Antibody Fv design against a Verrucomicrobium phosphopantetheine-binding protein

A helix glutamate, touched by both antibody chains, is the most distinctive residue of this acidic site on a Verrucomicrobium phosphopantetheine-binding protein. All structures and binding changes here are computed predictions, not measurements.

The target sequence, possibly a single domain, is: MSLDSVELVLEVEKEFDIFVSDEDASKIFTVGNFRDLIVRSLQEKGMNPNEGEVMQKLRAIVVEQIGVSPDEVTPEADFVRDLGLD

The starting Fv is: VH: QVQLVETGGGLVQPGGSLRLSCEASEITFSNSIMTWVRQAPGKGLEWVSLIRTNGDPYLSDSLKGRFTVSRDNSKNTMNLEMNSLRAGDTAVYYCARADILTGNVFEVWGQGTTVTVSS VL: AIQLTQSPSSLSASVGDRVTITCQATHDFRHRLNWYQQKPGKAPKLLIYDASKLHTGVPSRFSGSGFGTTFTFTISSLQPEDIATYFCHQRFHKILIFGPGTKVEIK

In silico complex, binder last:
């Protein structure tokens, strides 16, 4: 896992007040994968998250951390192949 | 329109310190990634630092330990603390801004403030 | 190290000439390269972003192309007000990288 991947996960954990296990992190390939993990983690805490709001916040984190345009951060975007996270 | 104004430049002796400030008007500063970029006389543009919307700072490797960057979103300001100044730090210092909600490019620039390090 | 290079370092051309500047990147970040114009004593001004997209208000004689590691910036018909230094620029994560610049002058 690259330093930039670790920083992305830590920023998401901080923003959403969740924990992302190494096992869960290993299954994240697309932005949509991460969004879905975040939604599930919040639901497990008894919250009722709005998927669109989660996506908005995640997009902002990705744009700021990686330096890509917001319109490139789609649910289908692959962090490595499409967004250049290594 | 969105404007950035740098202040704090001046003449300083080697080993001295200066504090530069960048003040933003008519923007939502909390959505802005801010950067300092410098240009020595007759030279190209050199990245100095970037500061995230949450205040996490990043400095170019050559300037770590001598420079620090900070921001105050309530005052729409970014600051650059420069210590242990050297002749090679003589430059015009620009601040620039990118809006993370609409783009990721630094499209708004200040007019710069001049730092001269001379004995 | 992540670097940008430009060629030529300077050029002189006549009004109306087509001008081409090349930028080479050491890191493939796909289309993500920008072009700035800087006139003497002025701040840089964004012209082109993401290789080929014109920033708002930029005249159509300016264009860009490229992908991966090689990028081209073109002025289709050089005007007197285009005398400036042109920089390619790339943001990679938290760092900003600038090319060394190309000085464009009128003969």
């Amino acid at each position: 896992m690259s330093l930039d991947s670790v920083e992305l996960v830590l920023e998401v954990e901080k923003e959403f007040d969740i924990f992302v296990s190494d096992e869960d992190a290993s299954k994240i390939f697309t932005v949509g994968n991460f969004r879905d993990l975040i939604v599930r983690s919040l639901q497990e805490k008894g919250m009722n998250p709005n998927e669109g709001e989660v996506m908005q916040k995640l997009r902002a984190i990705v744009v700021e951390q990686i330096g890509v345009s917001p319109d490139e951060v789609t649910p289908e975007a692959d962090f490595v192949r499409d967004l250049g996270l290594d | 329109q969105v404007q950035l104004v740098e202040t704090g430049g001046g003449l300083v002796q080697p080993g001295g310190s200066l504090r530069l400030s960048c003040e933003a008007s008519e923007i939502t500063f909390s959505n802005s990634i801010m950067t300092w970029v410098r240009q020595a006389p007759g030279k190209g543009l050199e990245w100095v630092s970037l500061i995230r919307t949450n205040g996490d700072p990043y400095l170019s490797d050559s300037l770590k330990g001598r420079f620090t960057v900070s921001r105050d979103n309530s005052k729409n300001t970014m600051n650059l603390e420069m210590n242990s100044l050297r002749a090679g730090d003589t430059a015009v210092y620009y601040c620039a801004r990118a809006d993370i909600l609409t783009g990721n490019v630094f499209e708004v620039w200040g007019q710069g403030t001049t730092v001269t390090v001379s004995s | 190290a992540i670097q940008l290079t430009q060629s030529p370092s300077s050029l002189s051309a006549s009004v109306g000439d087509r001008v081409t500047i090349t930028c080479q990147a050491t890191h493939d970040f796909r289309h993500r390269l920008n072009w700035y114009q800087q006139k003497p004593g002025k701040a840089p001004k964004l012209l082109i972003y993401d290789a080929s997209k014109l920033h708002t208000g930029v005249p159509s004689r300016f264009s860009g192309s490229g992908f991966g590691t090689t990028f081209t910036f073109t002025i289709s018909s050089l005007q007197p007000e285009d005398i400036a230094t042109y920089f390619c620029h790339q943001r990679f994560h938290k760092i900003l990288i600038f090319g060394p610049g190309t000085k464009v002058e009128i003969k």

Numbering is sequential along each chain. That glutamate is the target's Glu64, initially contacted by heavy-chain Ile33, Arg52 and Thr53 and light-chain Arg91. Each round mutates the best design so far and is compared with it.

1. What does heavy-chain L101I do? Predicted affinity is essentially unchanged. Leucine and isoleucine both only graze the target's Pro70 from CDR-H3, so the starting design stays.

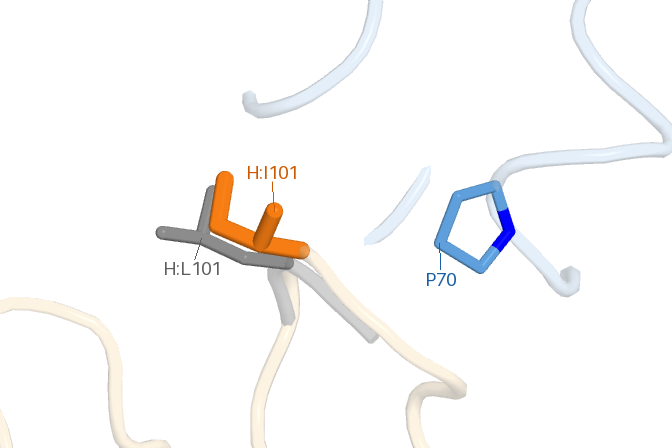
Heavy-chain L101I beside target Pro70, with the old side chain gray, the new one orange and target residues blue. Here and below, any dashes link polar atoms that lie close in one sampled model; a bond that most other predictions lack is treated as absent in the text.

2. How does heavy-chain R52K with light-chain F92Y fare? Predicted affinity increases, and both mutations are kept. In CDR-H2, Arg52 forms salt bridges with the target's Glu11 and Glu64; Lys52 keeps the first, still packs against Glu64 and hydrogen-bonds to Gln65. In CDR-L3, Phe92 only brushes target Ile66, whereas Tyr92 hydrogen-bonds to Asp86. Light-chain Arg30 also gains a salt bridge to target Asp82. Either mutation could be responsible.

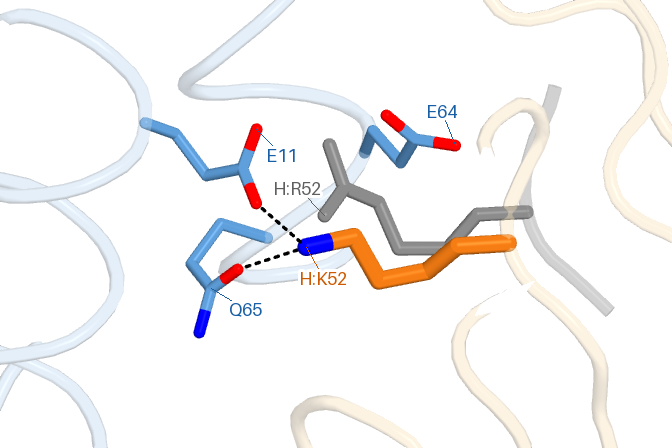
Heavy-chain R52K with target Glu11, Glu64 and Gln65.

3. What follows from heavy-chain K52R/N104D? The modelled interface deteriorates sharply, with no reliable placement of the antibody. Asn104, in CDR-H3, normally hydrogen-bonds to Ser69 and the backbone of Gly67 and Val68 in a target loop. Since the starting design accommodates Arg52, suspicion falls on aspartate, which cannot donate side-chain hydrogen bonds and adds negative charge near an acidic surface.

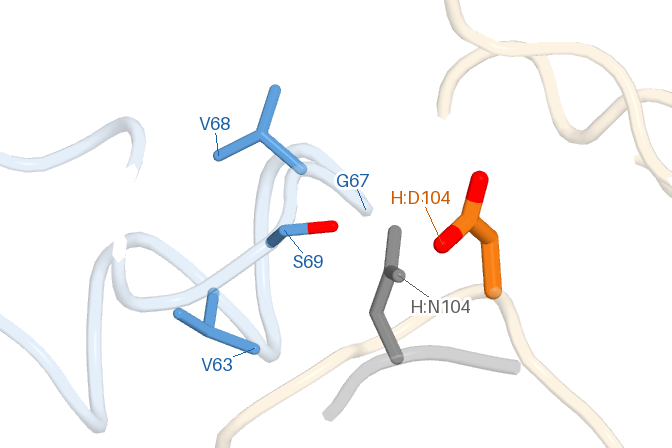
Heavy-chain N104D, laid onto the earlier pose, with target Val63, Gly67, Val68 and Ser69.

4. How about heavy-chain D56Y/N104M? Predicted affinity is much lower. Tyr56 removes a negative charge near the target's Glu11 but finds no lasting contact. Met104 packs against target Val63, Gly67 and Val68 without asparagine's hydrogen bonds, suggesting that packing cannot replace them, though the two mutations are not separated.

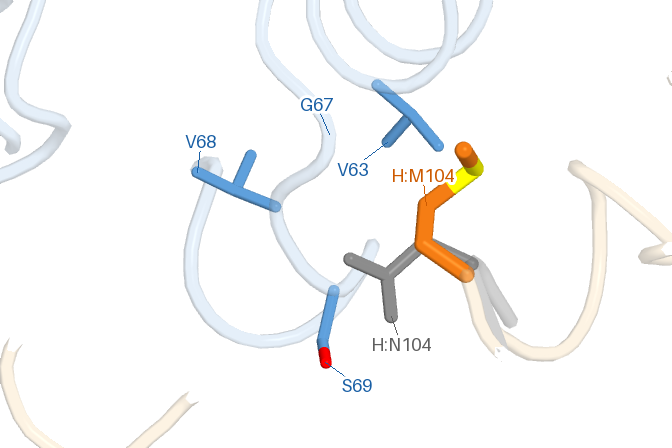
Heavy-chain N104M with target Val63, Gly67, Val68 and Ser69.

5. What happens with heavy-chain N104R and light-chain R32F? The pair is expected to reduce affinity greatly, and no dependable complex emerges. Arg32, in CDR-L1, normally forms a salt bridge with target Glu72 and a hydrogen bond to the Asp82 backbone; a phenyl ring can do neither. Arginine may also be too long to replace Asn104.

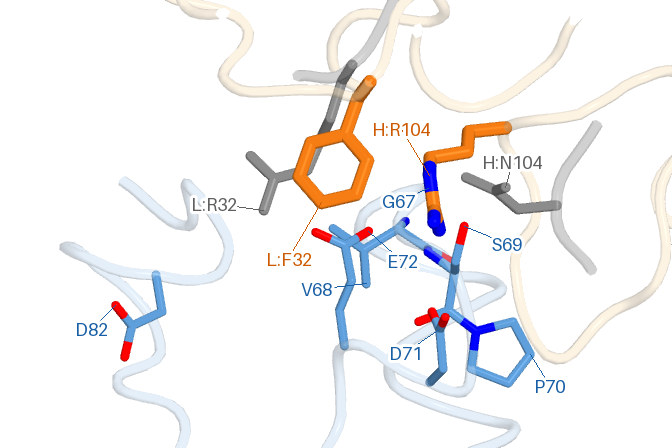
Heavy-chain N104R and light-chain R32F, laid onto the earlier pose, with target Gly67 to Glu72 and Asp82.

6. Where does heavy-chain N104Q with light-chain R91Q lead? Predicted affinity decreases steeply. Gln104 has the same amide as asparagine, one carbon farther out, yet holds no steady contact, hinting that reach matters. Gln91, in CDR-L3, still packs against target Gly67 but loses arginine's hydrogen bond to the Glu64 backbone.

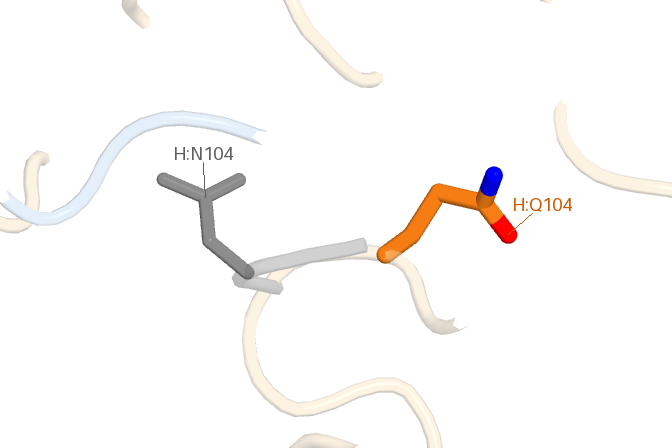
Heavy-chain N104Q, with the old binder laid onto the new pose and no target residue close enough to draw.

7. What comes of heavy-chain G103T with light-chain R91Y? Predicted affinity is lower. Gly103 hardly touches the target, while Thr103 gains a backbone hydrogen bond to its Ser69. Tyr91, however, loses the bond to target Glu64, only skims Gly67 and gives up a positive charge. Those losses may outweigh the gain.

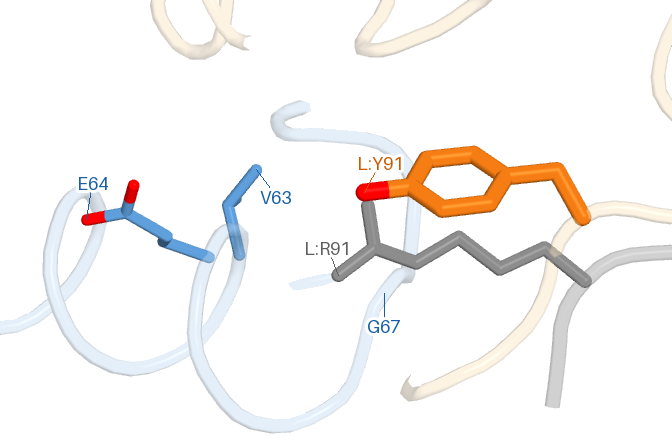
Light-chain R91Y with target Val63, Glu64 and Gly67.

8. How does heavy-chain I33L/G103L compare? The modelled interface improves, and both mutations carry forward. In CDR-H1, Leu33 touches target Glu64 less than isoleucine does, and Leu103 only grazes Ser69 and Pro70. Neighbouring heavy-chain Asn104 trades its hydrogen bond to the target's Gly67 backbone for one to Val63. CDR-H3 may be settling differently, but the direct contacts do not explain the gain.

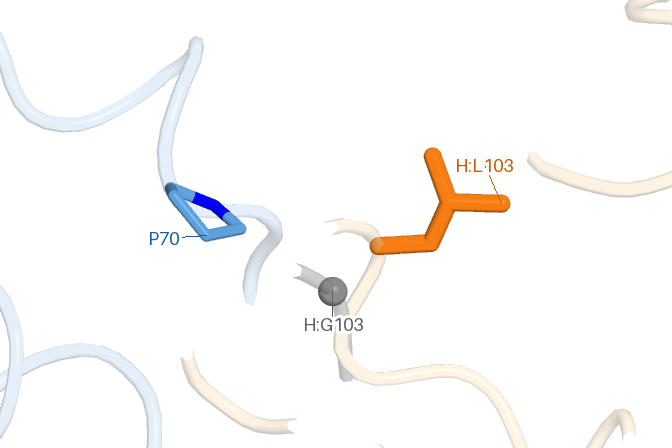
Heavy-chain G103L beside target Pro70.

9. What is the effect of heavy-chain N54S with light-chain H93K? Predicted affinity holds about level, so neither is kept. Ser54, in CDR-H2, loses faint contacts with target Glu11 and Lys14. In CDR-L3, Lys93 gains a salt bridge to target Asp4 and retains the backbone bond with Ile66, but gives up histidine's packing against Ile66 and Leu85 and its bond to Gly84. The exchange appears roughly even.

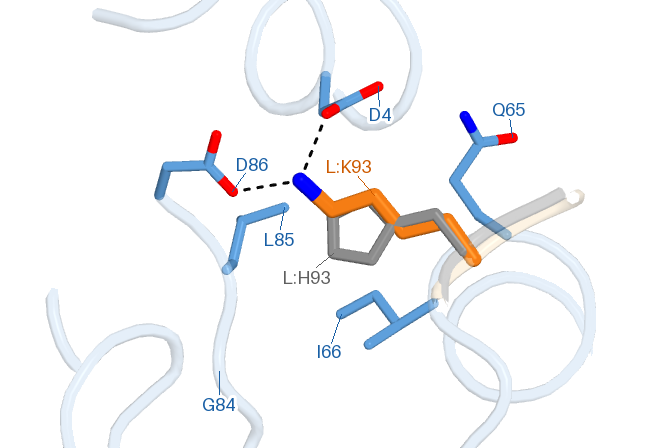
Light-chain H93K with target Asp4, Gln65, Ile66 and Gly84 to Asp86.

10. What about heavy-chain P57T? The modelled interface is about as good as before. Neither residue makes lasting target contact from this CDR-H2 position, and proline stays.

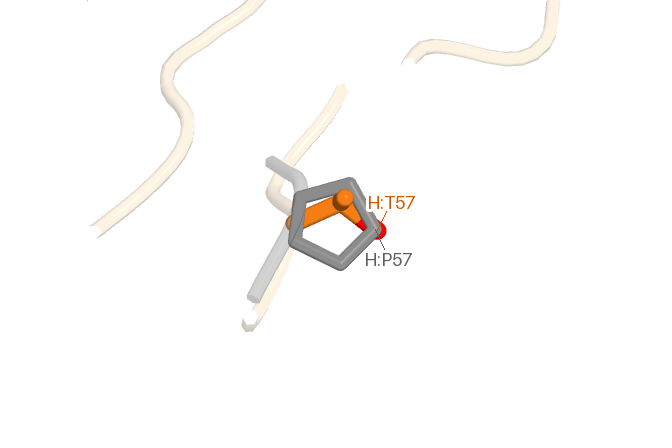
Heavy-chain P57T, with no target residue close enough to draw.

11. What does heavy-chain T102M bring? Predicted affinity falls a long way, and the binding pose becomes uncertain. Thr102 only brushes target Pro70, so lost contacts hardly account for this. The short, branched threonine may help shape CDR-H3, or methionine may lack room.

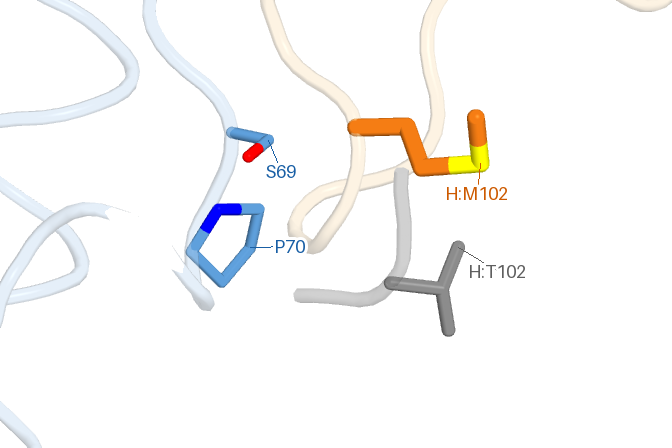
Heavy-chain T102M, laid onto the earlier pose, with target Ser69 and Pro70.

12. How do heavy-chain L101I and light-chain H93K behave together? Predicted affinity barely moves, and neither is adopted. Ile101, like leucine, grazes target Ala60 and Pro70. Lys93 again pairs with target Asp4, dropping histidine's other contacts, while light-chain Lys94 loses its own salt bridge to Asp4. The two lysines may compete for one carboxylate.

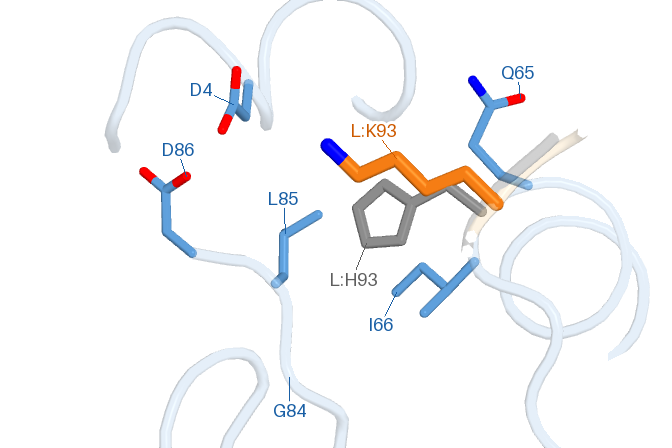
Light-chain H93K with target Asp4, Gln65, Ile66 and Gly84 to Asp86.

13. What results from heavy-chain K52R with light-chain H31K? The combination is expected to reduce affinity. Arg52 regains the salt bridge to target Glu64 but loses the hydrogen bond to Gln65. In CDR-L1, Lys31 merely packs against target Glu72, where histidine makes a hydrogen bond. Added positive charge does not guarantee a new ion pair, though either mutation could cause the decline.

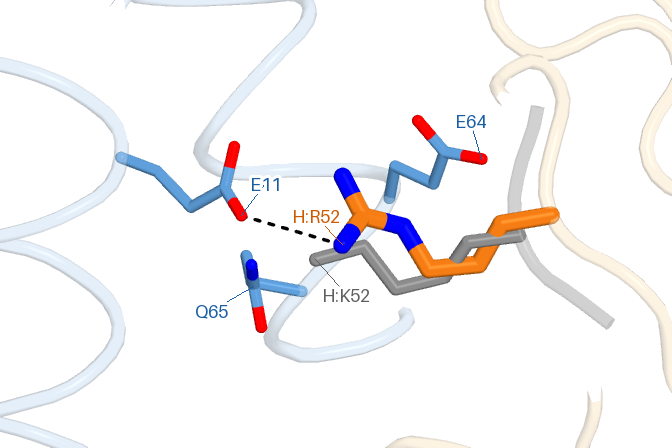
Heavy-chain K52R with target Glu11, Glu64 and Gln65.

14. What does heavy-chain L101I do alone in the best design so far? Predicted affinity is higher, and Ile101 is kept. Its light touch on target Ala60 and Pro70 matches leucine's, so contacts offer no explanation. Since round 1 shows no change, the benefit may depend on mutations adopted since, and light-chain H93K may mask it in round 12.

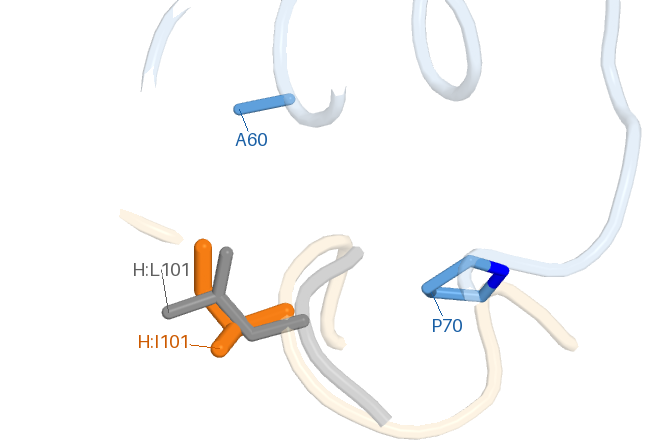
Heavy-chain L101I with target Ala60 and Pro70.

15. How does heavy-chain N104F turn out? The modelled interface deteriorates severely, leaving no trustworthy pose. Phenylalanine is bulky and cannot reproduce asparagine's hydrogen bonds to the target's Val63 and Val68 backbone. This lone mutation supports the inference from rounds 3 to 6 that the position needs a short, neutral hydrogen-bond donor.

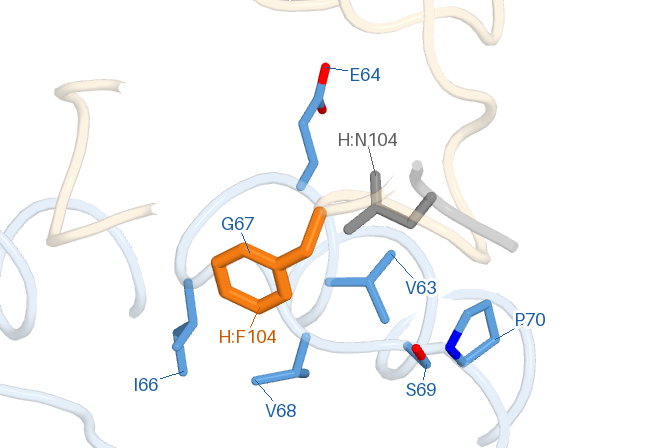
Heavy-chain N104F, laid onto the earlier pose, with target Val63, Glu64 and Ile66 to Pro70.

16. What happens with heavy-chain I101F/T102S? Predicted affinity is far lower, with no convincing complex. Both original residues lie lightly against target Pro70. The ring may crowd the loop, or serine may lose support provided by threonine's methyl group, which would also fit round 11.

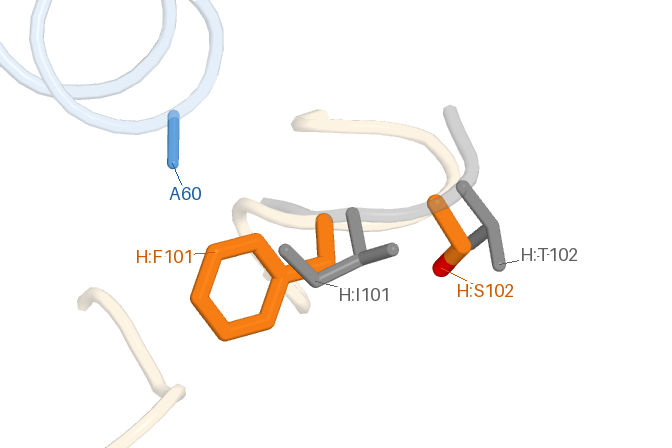
Heavy-chain I101F/T102S with target Ala60.

17. And heavy-chain I100H? It is expected to reduce affinity strongly, and the antibody has no well-defined position. Ile100, in CDR-H3, normally packs against target Glu64. A flat, polar ring probably fits that space poorly compared with a branched aliphatic side chain.

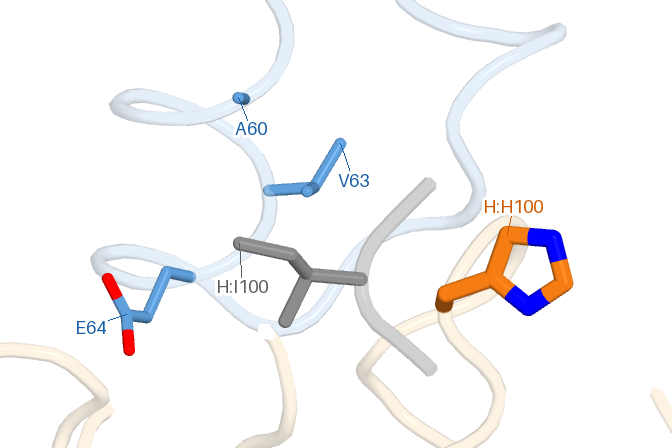
Heavy-chain I100H, laid onto the earlier pose, with target Ala60, Val63 and Glu64.

18. What does heavy-chain Y58N with light-chain R91Y do? Predicted affinity decreases. Asn58, in CDR-H2, loses tyrosine's hydrogen bond to target Glu7. Tyr91 this time preserves arginine's contacts with target Glu64 and Gly67, but light-chain Arg30 and Lys94 lose salt bridges to Asp82 and Asp4. The missing positive charge at light-chain position 91 is shared with rounds 6 and 7, though never tested alone.

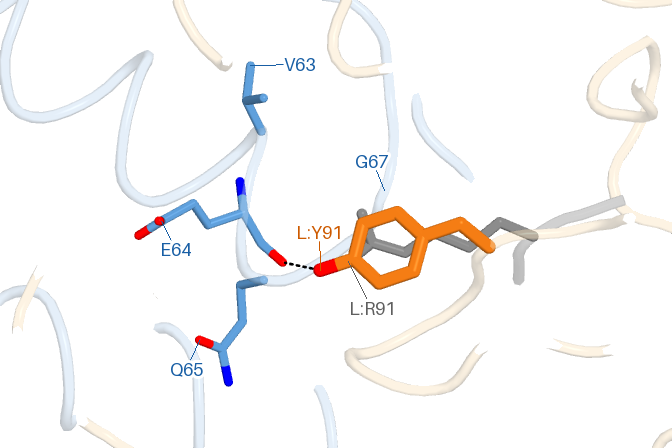
Light-chain R91Y with target Val63, Glu64, Gln65 and Gly67.

The best design overall comes from round 14, combining heavy-chain I33L/R52K/L101I/G103L with light-chain F92Y. Its interface is modelled confidently, and its predicted affinity is much higher than at the start.

Its sequence is: VH: QVQLVETGGGLVQPGGSLRLSCEASEITFSNSLMTWVRQAPGKGLEWVSLIKTNGDPYLSDSLKGRFTVSRDNSKNTMNLEMNSLRAGDTAVYYCARADIITLNVFEVWGQGTTVTVSS VL: AIQLTQSPSSLSASVGDRVTITCQATHDFRHRLNWYQQKPGKAPKLLIYDASKLHTGVPSRFSGSGFGTTFTFTISSLQPEDIATYFCHQRYHKILIFGPGTKVEIK

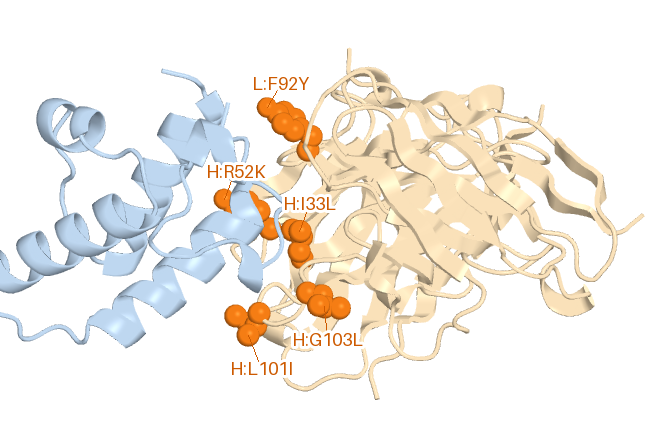
The final complex, with the target pale blue, the binder pale orange and side chains differing from the start as orange spheres.

What does this target want from a binder? The predictions favor a closely fitted CDR-H3: Asn104 as a short hydrogen-bond donor to the target's Val63 and Val68 backbone, aliphatic Ile100 against Glu64, and threonine at heavy-chain position 102. Around it, they favor heavy-chain Lys52 pairing with target Glu11, and heavy-chain Thr53 and Tyr58 hydrogen-bonding to Glu64 and Glu7.

On the light chain, they favor positive and hydrogen-bonding side chains: Arg30 at target Asp82, His31 and Arg32 at Glu72, Arg91 at the Glu64 backbone, and Lys94 at Asp4 and Glu7. Light-chain position 93 appears to accept histidine or lysine. The predictions argue against replacing heavy-chain Asn104, putting rings at heavy-chain positions 100 or 101, or removing the light-chain arginines at 32 and 91, although the evidence for the last three positions comes only from paired mutations.